Target, dTDP-4-dehydrorhamnose 3,5-epimerase from Escherichia coli: MNVIRTEIEDVLILEPRVFGDDRGFFYESFNQSAFEHILGYPVSFVQDNHSRSSKNVLRGLHFQRGEYAQDKLVRCTHGAVFDVAVDIRPNSVSFGKWVGVLLSADNKQQLWIPKGFAHGFLVLSDIAEFQYKTTNYYHPESDCGICWNDERIAIDWPQTSGLILSPKDERLFTLDELIRLKLIA

Starting design, a 72-residue minibinder: MRREIIRVPRRDGRWSEEEERAAREAFRALARRLAAELVAEGSGASALWSSSGEIARFSLPRRGLEIELRLE

The predicted pose of the binder on its target:
């Protein structure tokens, strides 16, 4: 398992060791002991999620508030996505900053997104399948989001026209609105 | 692994606000195009950029190559 640091210290890219030949490949997509060794602290994943989305679908930016906050370990198992984590931890030196990573079935990279980050992705391939582990259960009353095109965060999405969002994601608040409503900080 | 740095230069070392915005838009467009082409190749390539808006990093492991685009 190789670790690639990002410009936000707590957001990590993980690369599994892949064994392959002409028949295909094998790798440990998750190993609890190796993962905790990399982090330096224990982590308990309680839920796995799987989605399939078409080109230009954008999902996010999502987080859960308070006690139901989630850490996420995310990966793309078919196709490719541009995956984004936005720091929304109160008093963080990187508050409102973000990291974007190409995750694909071919590169097998995974992104570690700690609690206090909002998460989203844009599908780049014709079809993408996206899988992730969370450290807390889905809690609808804590579920929140930030609009994908928030001008303060200013994410450099590789595509900004022709996007397909759910009605819910189309109506997400801006960062400043969430701060005013005391849903962040 | 070879590491290549490709610099996107600023004209005359000084930019107006409009020129700065245009340069960032061009940088984003280039990074998007490279990422899309790398995905299309299916080569295990990767890409990383962030809110600094000044650096995009690409890895092409099948070619033993790492590329860094910098807005200067």

The site centers on an exposed target strand running through W98, G100 and L102. The binder's second strand and the loop after it pair with this edge through backbone hydrogen bonds, while its first helix reaches from target D156 and P158 to the nonpolar side chains of target L102 and L124.

All structures and binding effects described here are predicted, not measured. Each variant makes one or more swaps in the binder and is compared with the reference, the best design so far.

## Variant 1

R28L/A47Y/W49L is disfavored by the calculation. On the binder's helix, L28 still touches target D156 but cannot form arginine's salt bridge. On the pairing strand, Y47 adds contact with target F82, while L49 stays against target F82 and W98 but gives up tryptophan's contact with P158 and hydrogen bond to the D156 backbone. The lost polar interactions may matter, although no swap is tested alone.

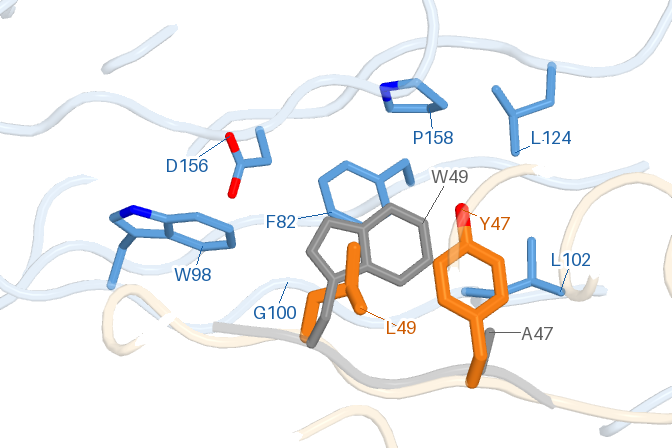
W49L and A47Y near target F82, W98, L102 and D156, with old side chains in gray, new ones in orange and target residues in blue. Dashes in these pictures mark polar contacts in a single prediction; the description keeps to bonds found in a majority of the models.

## Variant 2

The calculation disfavors R32N/S50T. In the reference, helix residue R32 rests on target P158, and strand residue S50 lies against target E7 and V99, hydrogen bonding to E7. The variant cannot be placed reliably on the target, so its new contacts are unknown.

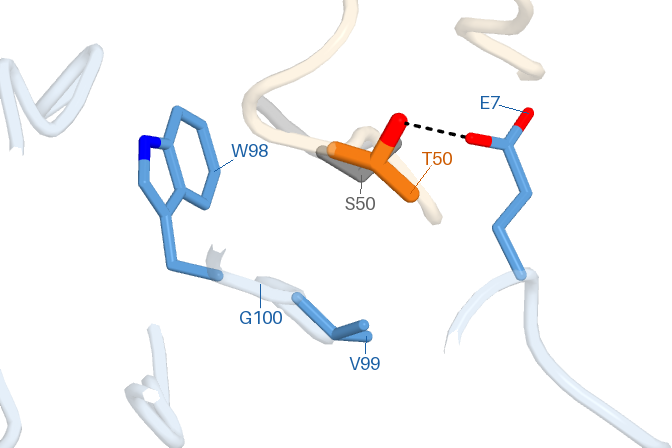
S50T beside target E7 and V99.

## Variant 3

R32W/W49M/S51W is disfavored. Binder W32 reaches target F82 and hydrogen bonds to the D156 backbone, a bond that M49 cannot supply. In the binder's loop, W51 adds contact with target S94, but neighboring S50 loses its bond to target E7 and its contact with V99. The new interactions, including a salt bridge from binder R57 to target E7, apparently fail to offset the disturbance along the strand.

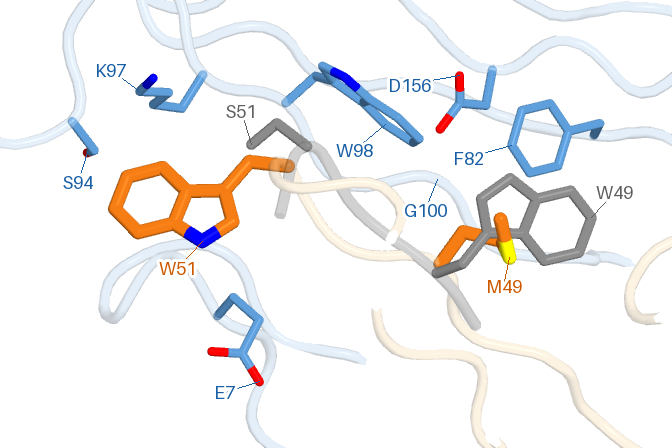
W49M and S51W among target F82, S94, K97 and W98.

## Variant 4

R28L/A29E/W49L is probably disfavored. Binder position 29 makes no lasting target contact as either alanine or glutamate. The two leucines again remove the salt bridge to target D156 and the hydrogen bond to its backbone. As in variant 1, this suggests a cost to replacing both polar partners with hydrocarbon.

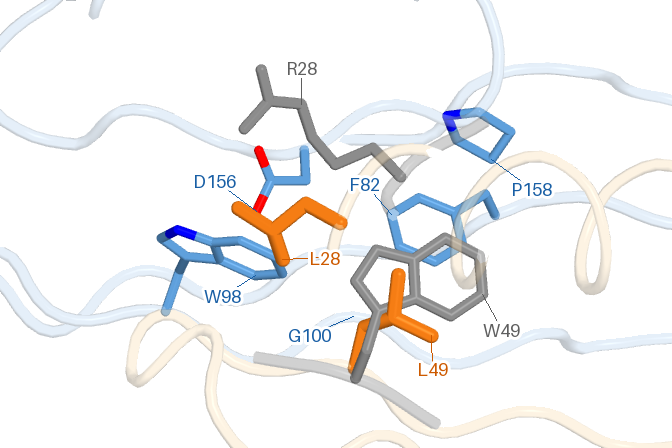
W49L and R28L with target F82, W98 and D156.

## Variant 5

R28K/V39I/L48I leaves the prediction about level, and the starting design remains the reference. Binder K28 keeps the positive charge and the salt bridge to target D156. On the helix, I39 retains target L102 and L124 but loses A80; on the strand, I48 trades target I13 for T6, V99 and V101. Each swap conserves side-chain character, which may explain the tolerance.

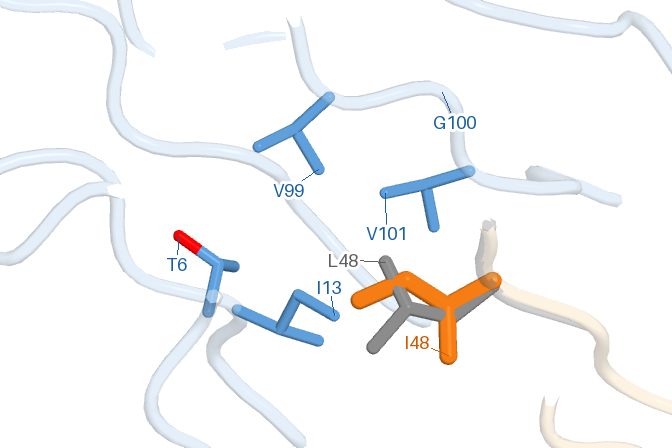
L48I among target T6, I13, V99 and V101.

## Variant 6

The calculation probably disfavors L60F. This position, on the binder's third strand, has no persistent target contact before or after. Elsewhere, target L102 loses packing from binder V39 and A47 and gains it from L38, while new hydrogen bonds reach target D106 and W157. These mixed changes offer no clear explanation.

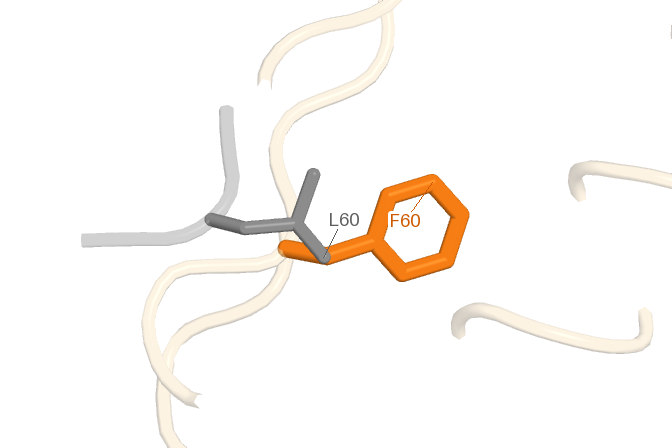
L60F, with no target residue close enough to show.

## Variant 7

S51L is strongly disfavored. The reference serine sits in the loop just past the pairing strand, against target K97 and W98, and bonds to the W98 backbone through both its own backbone and its hydroxyl. Leucine removes the hydroxyl and adds bulk. No dependable bound structure emerges, suggesting that a small polar residue suits this spot.

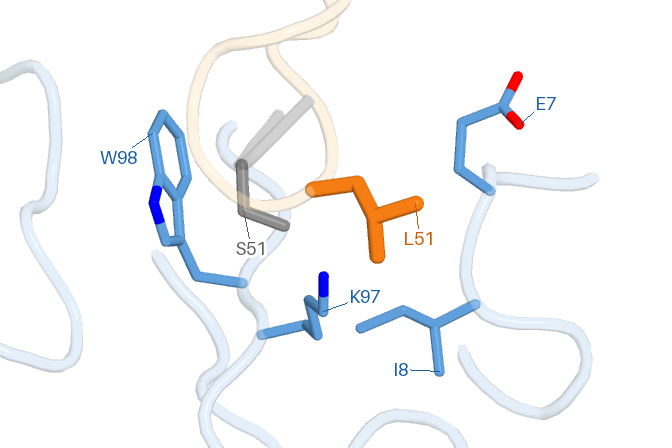
S51L beside target K97 and W98.

## Variant 8

R32I is neither favored nor disfavored, and is not kept. Isoleucine on the binder's helix preserves the contact with target P158 and also touches D156. In this reference, nonpolar packing appears able to stand in for arginine.

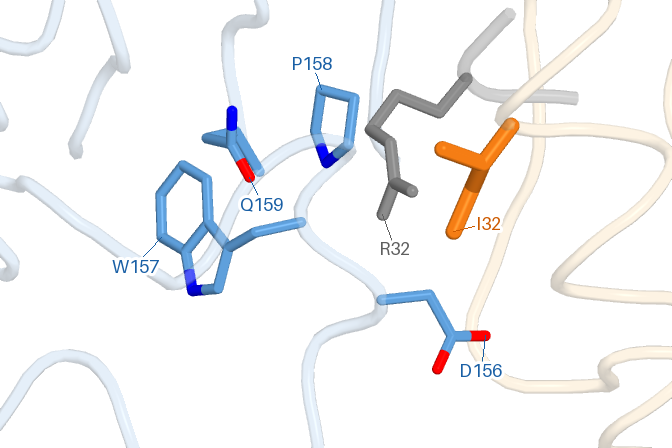
R32I against the target loop from D156 to Q159.

## Variant 9

W49Y/S50A is favored by the calculation and becomes the reference. Like tryptophan, binder Y49 offers an aromatic ring to target F82 and W98 and a hydrogen bond to the D156 backbone, but it lies against D156 instead of P158. Binder A50 stays against target E7 and V99 without serine's hydrogen bond.

Binder A35 and A36 now meet target P158, and binder S43 bonds to target D106, although some packing on target L102 is lost. The smaller ring may let the helix settle closer, but the effects of the two swaps cannot be separated.

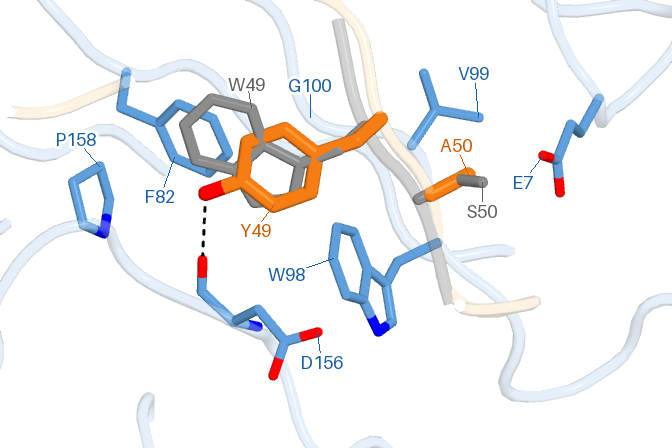
W49Y and S50A with target E7, F82, W98, V99 and D156.

## Variant 10

The calculation strongly disfavors A47F. Binder F47 keeps the backbone hydrogen bond to target L102 and adds packing against F82 and L102, yet binder A35 and A36 lose contact with target P158. A plausible reading is that a bulky ring on the strand displaces the helix, costing more than its own contacts return.

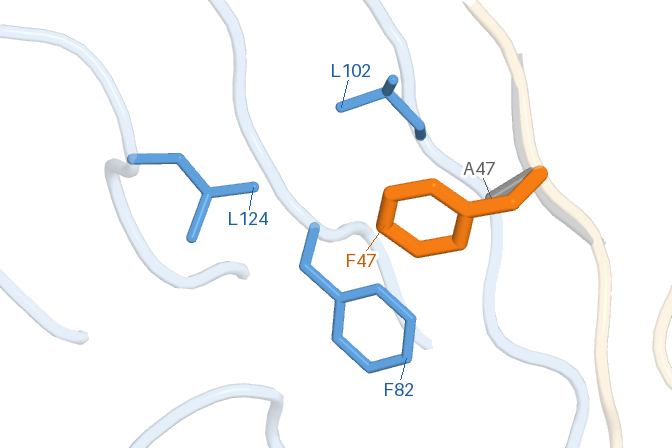
A47F near target F82, L102 and L124.

## Variant 11

V8I/A36R/R62E is favored, and all three swaps are carried forward. On the binder's helix, R36 keeps alanine's contact with target P158 and adds a hydrogen bond to its backbone, for which arginine's long, donor-rich side chain is well suited. Binder positions 8 and 62, in the first strand and a loop, have no stable target partner before or after. The new bond is the visible gain, but those swaps may also contribute.

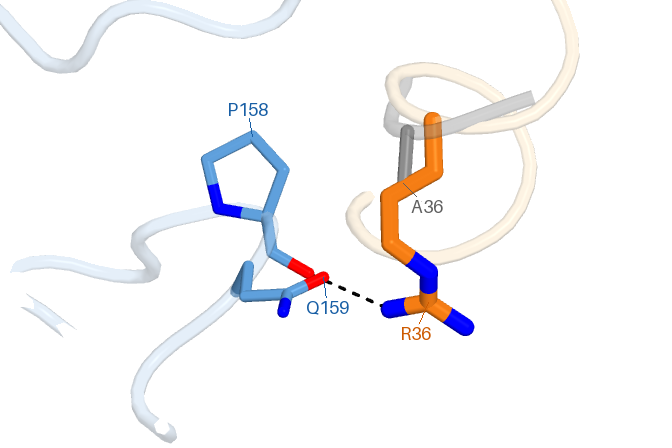
A36R beside target P158 and Q159.

## Variant 12

The calculation favors L38A/G64D, making it the new reference. Binder helix position 38 only grazes target L102 with either side chain, and position 64 on the fourth strand makes no sustained target contact. Binder V39 also loses its contact with target A80. The contacts do not account for the improvement.

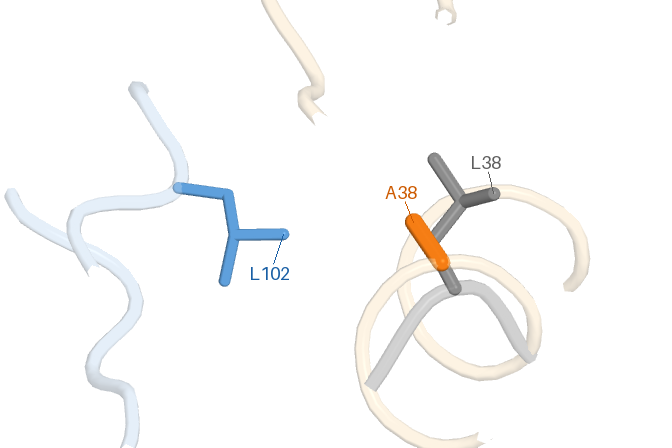
L38A near target L102.

## Variant 13

V39I/A47V/Y49L makes little computed difference, so the reference stands. Binder L49 loses tyrosine's packing and hydrogen bond at target D156, and binder R32 and A35 lose target P158. Meanwhile, binder I39 reaches that proline and V47 adds packing on target L102. These modest nonpolar enlargements may compensate for the missing tyrosine.

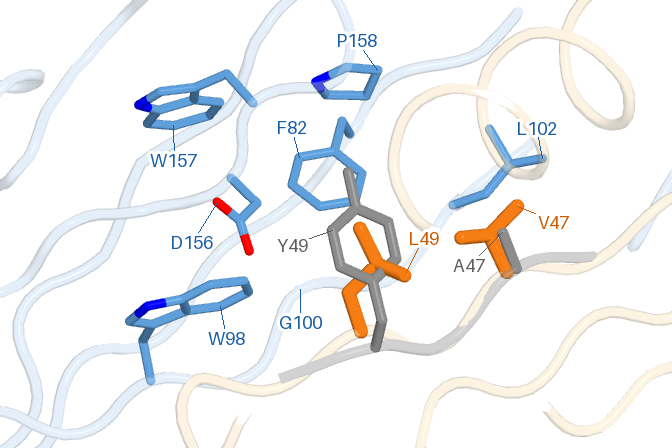
Y49L and A47V with target F82, W98, L102 and D156.

## Variant 14

R2E is disfavored by the calculation. Neither residue at this position on the binder's first strand holds a target contact. Even so, binder R28 loses its salt bridge to target D156, and binder A35 and R36 lose packing on target P158, while binder A47 gains target L102. The charge reversal presumably acts indirectly, by a route the contacts do not reveal.

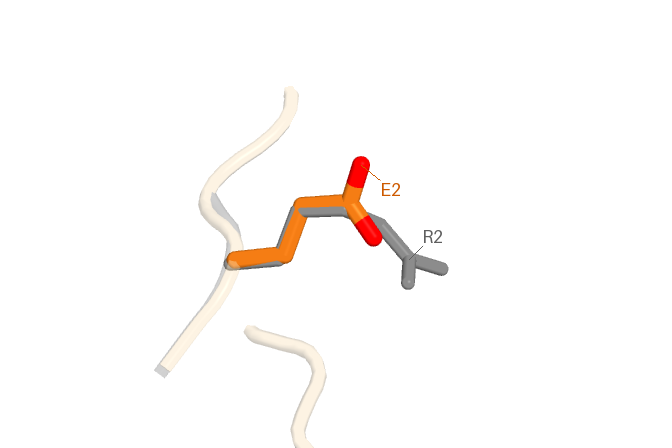
R2E, with no target residue near enough to draw.

## Variant 15

L60F, made on the current reference, is favored and kept. Binder F60 still has no regular target contact, and the salt bridge from binder R28 to target D156 disappears, so the interface does not explain the gain. The same swap is probably disfavored in variant 6, suggesting that its effect depends on the surrounding sequence.

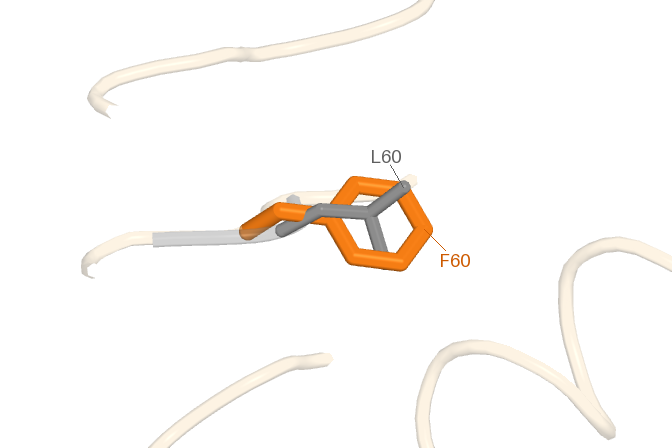
L60F on the binder's third strand, with no target residue in range.

## Variant 16

R36K/Y49I/S51Y is disfavored by a wide margin. Binder K36 bonds to target Q159 in place of arginine's contacts with P158, and I49 loses the packing and hydrogen bond at target D156. Binder Y51 keeps its backbone pairing but loses serine's extra bond to target W98, and lies against E7 instead of K97 and W98. Binder R28 also replaces R32 as the salt-bridge partner of target D156. Several anchors change together, so the penalty cannot be assigned to one.

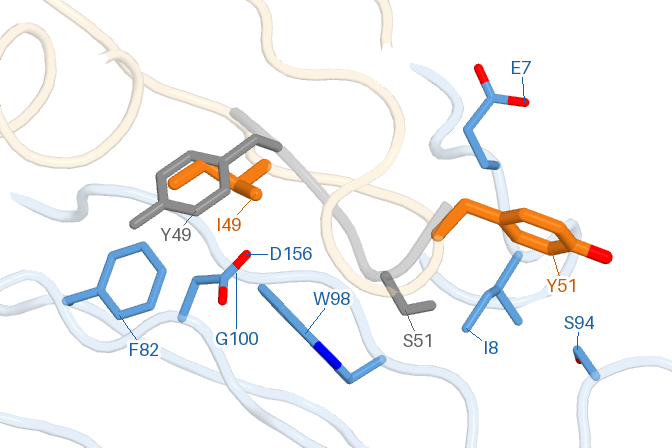
Y49I and S51Y among target E7, F82, W98 and D156.

## Variant 17

With I55Y the prediction is essentially unchanged, and the swap is not adopted. Either side chain on the binder's third strand only brushes target E7. Binder R28 regains its salt bridge to target D156 while R32 loses target W157 and P158, changes that may roughly cancel.

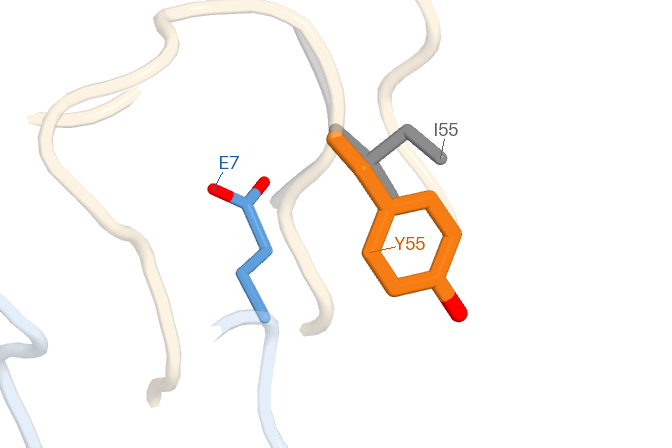
I55Y near target E7.

## The final design

The best design is variant 15, which carries V8I/A36R/L38A/W49Y/S50A/L60F/R62E/G64D. The calculation strongly favors it over the start and predicts its interface with confidence.

Final sequence: MRREIIRIPRRDGRWSEEEERAAREAFRALARRLAREAVAEGSGASALYASSGEIARFSFPERDLEIELRLE

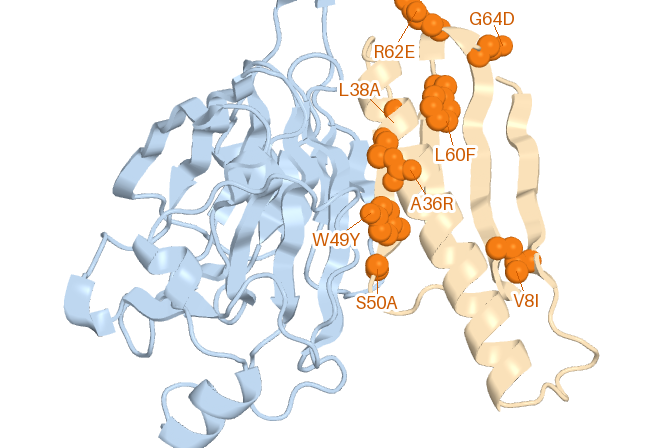
The final complex, with the target in pale blue, the binder in pale orange and side chains that differ from the start as orange spheres.

## What this target wants

The predictions favor a binder whose backbone at positions 47, 49 and 51 pairs with target L102, G100 and W98. Binder position 49 suits an aromatic side chain that covers target F82 and W98 while donating a hydrogen bond to the D156 backbone, with tyrosine alongside A50 the preferred combination. Around it, they favor a small residue at 47, an aliphatic one at 48 and serine at 51.

The binder's helix supplies the other half of the modelled interface. There, R32 pairs with target D156, A35 and R36 rest on target P158, R36 bonds to that proline's backbone, and nonpolar V39 covers target L102 and L124. A salt bridge from binder R28 appears dispensable in the final design.

The clearest swaps to avoid are A47F and S51L, each strongly disfavored alone; variants with aromatic residues at 51 also fare poorly. Nonaromatic residues at 49 appear in disfavored or probably disfavored variants, breaking even only alongside I39 and V47. Away from the interface, the predictions favor arginine over glutamate at binder position 2, and favor F60 only in the later sequence, so such swaps are best judged in the design that will carry them.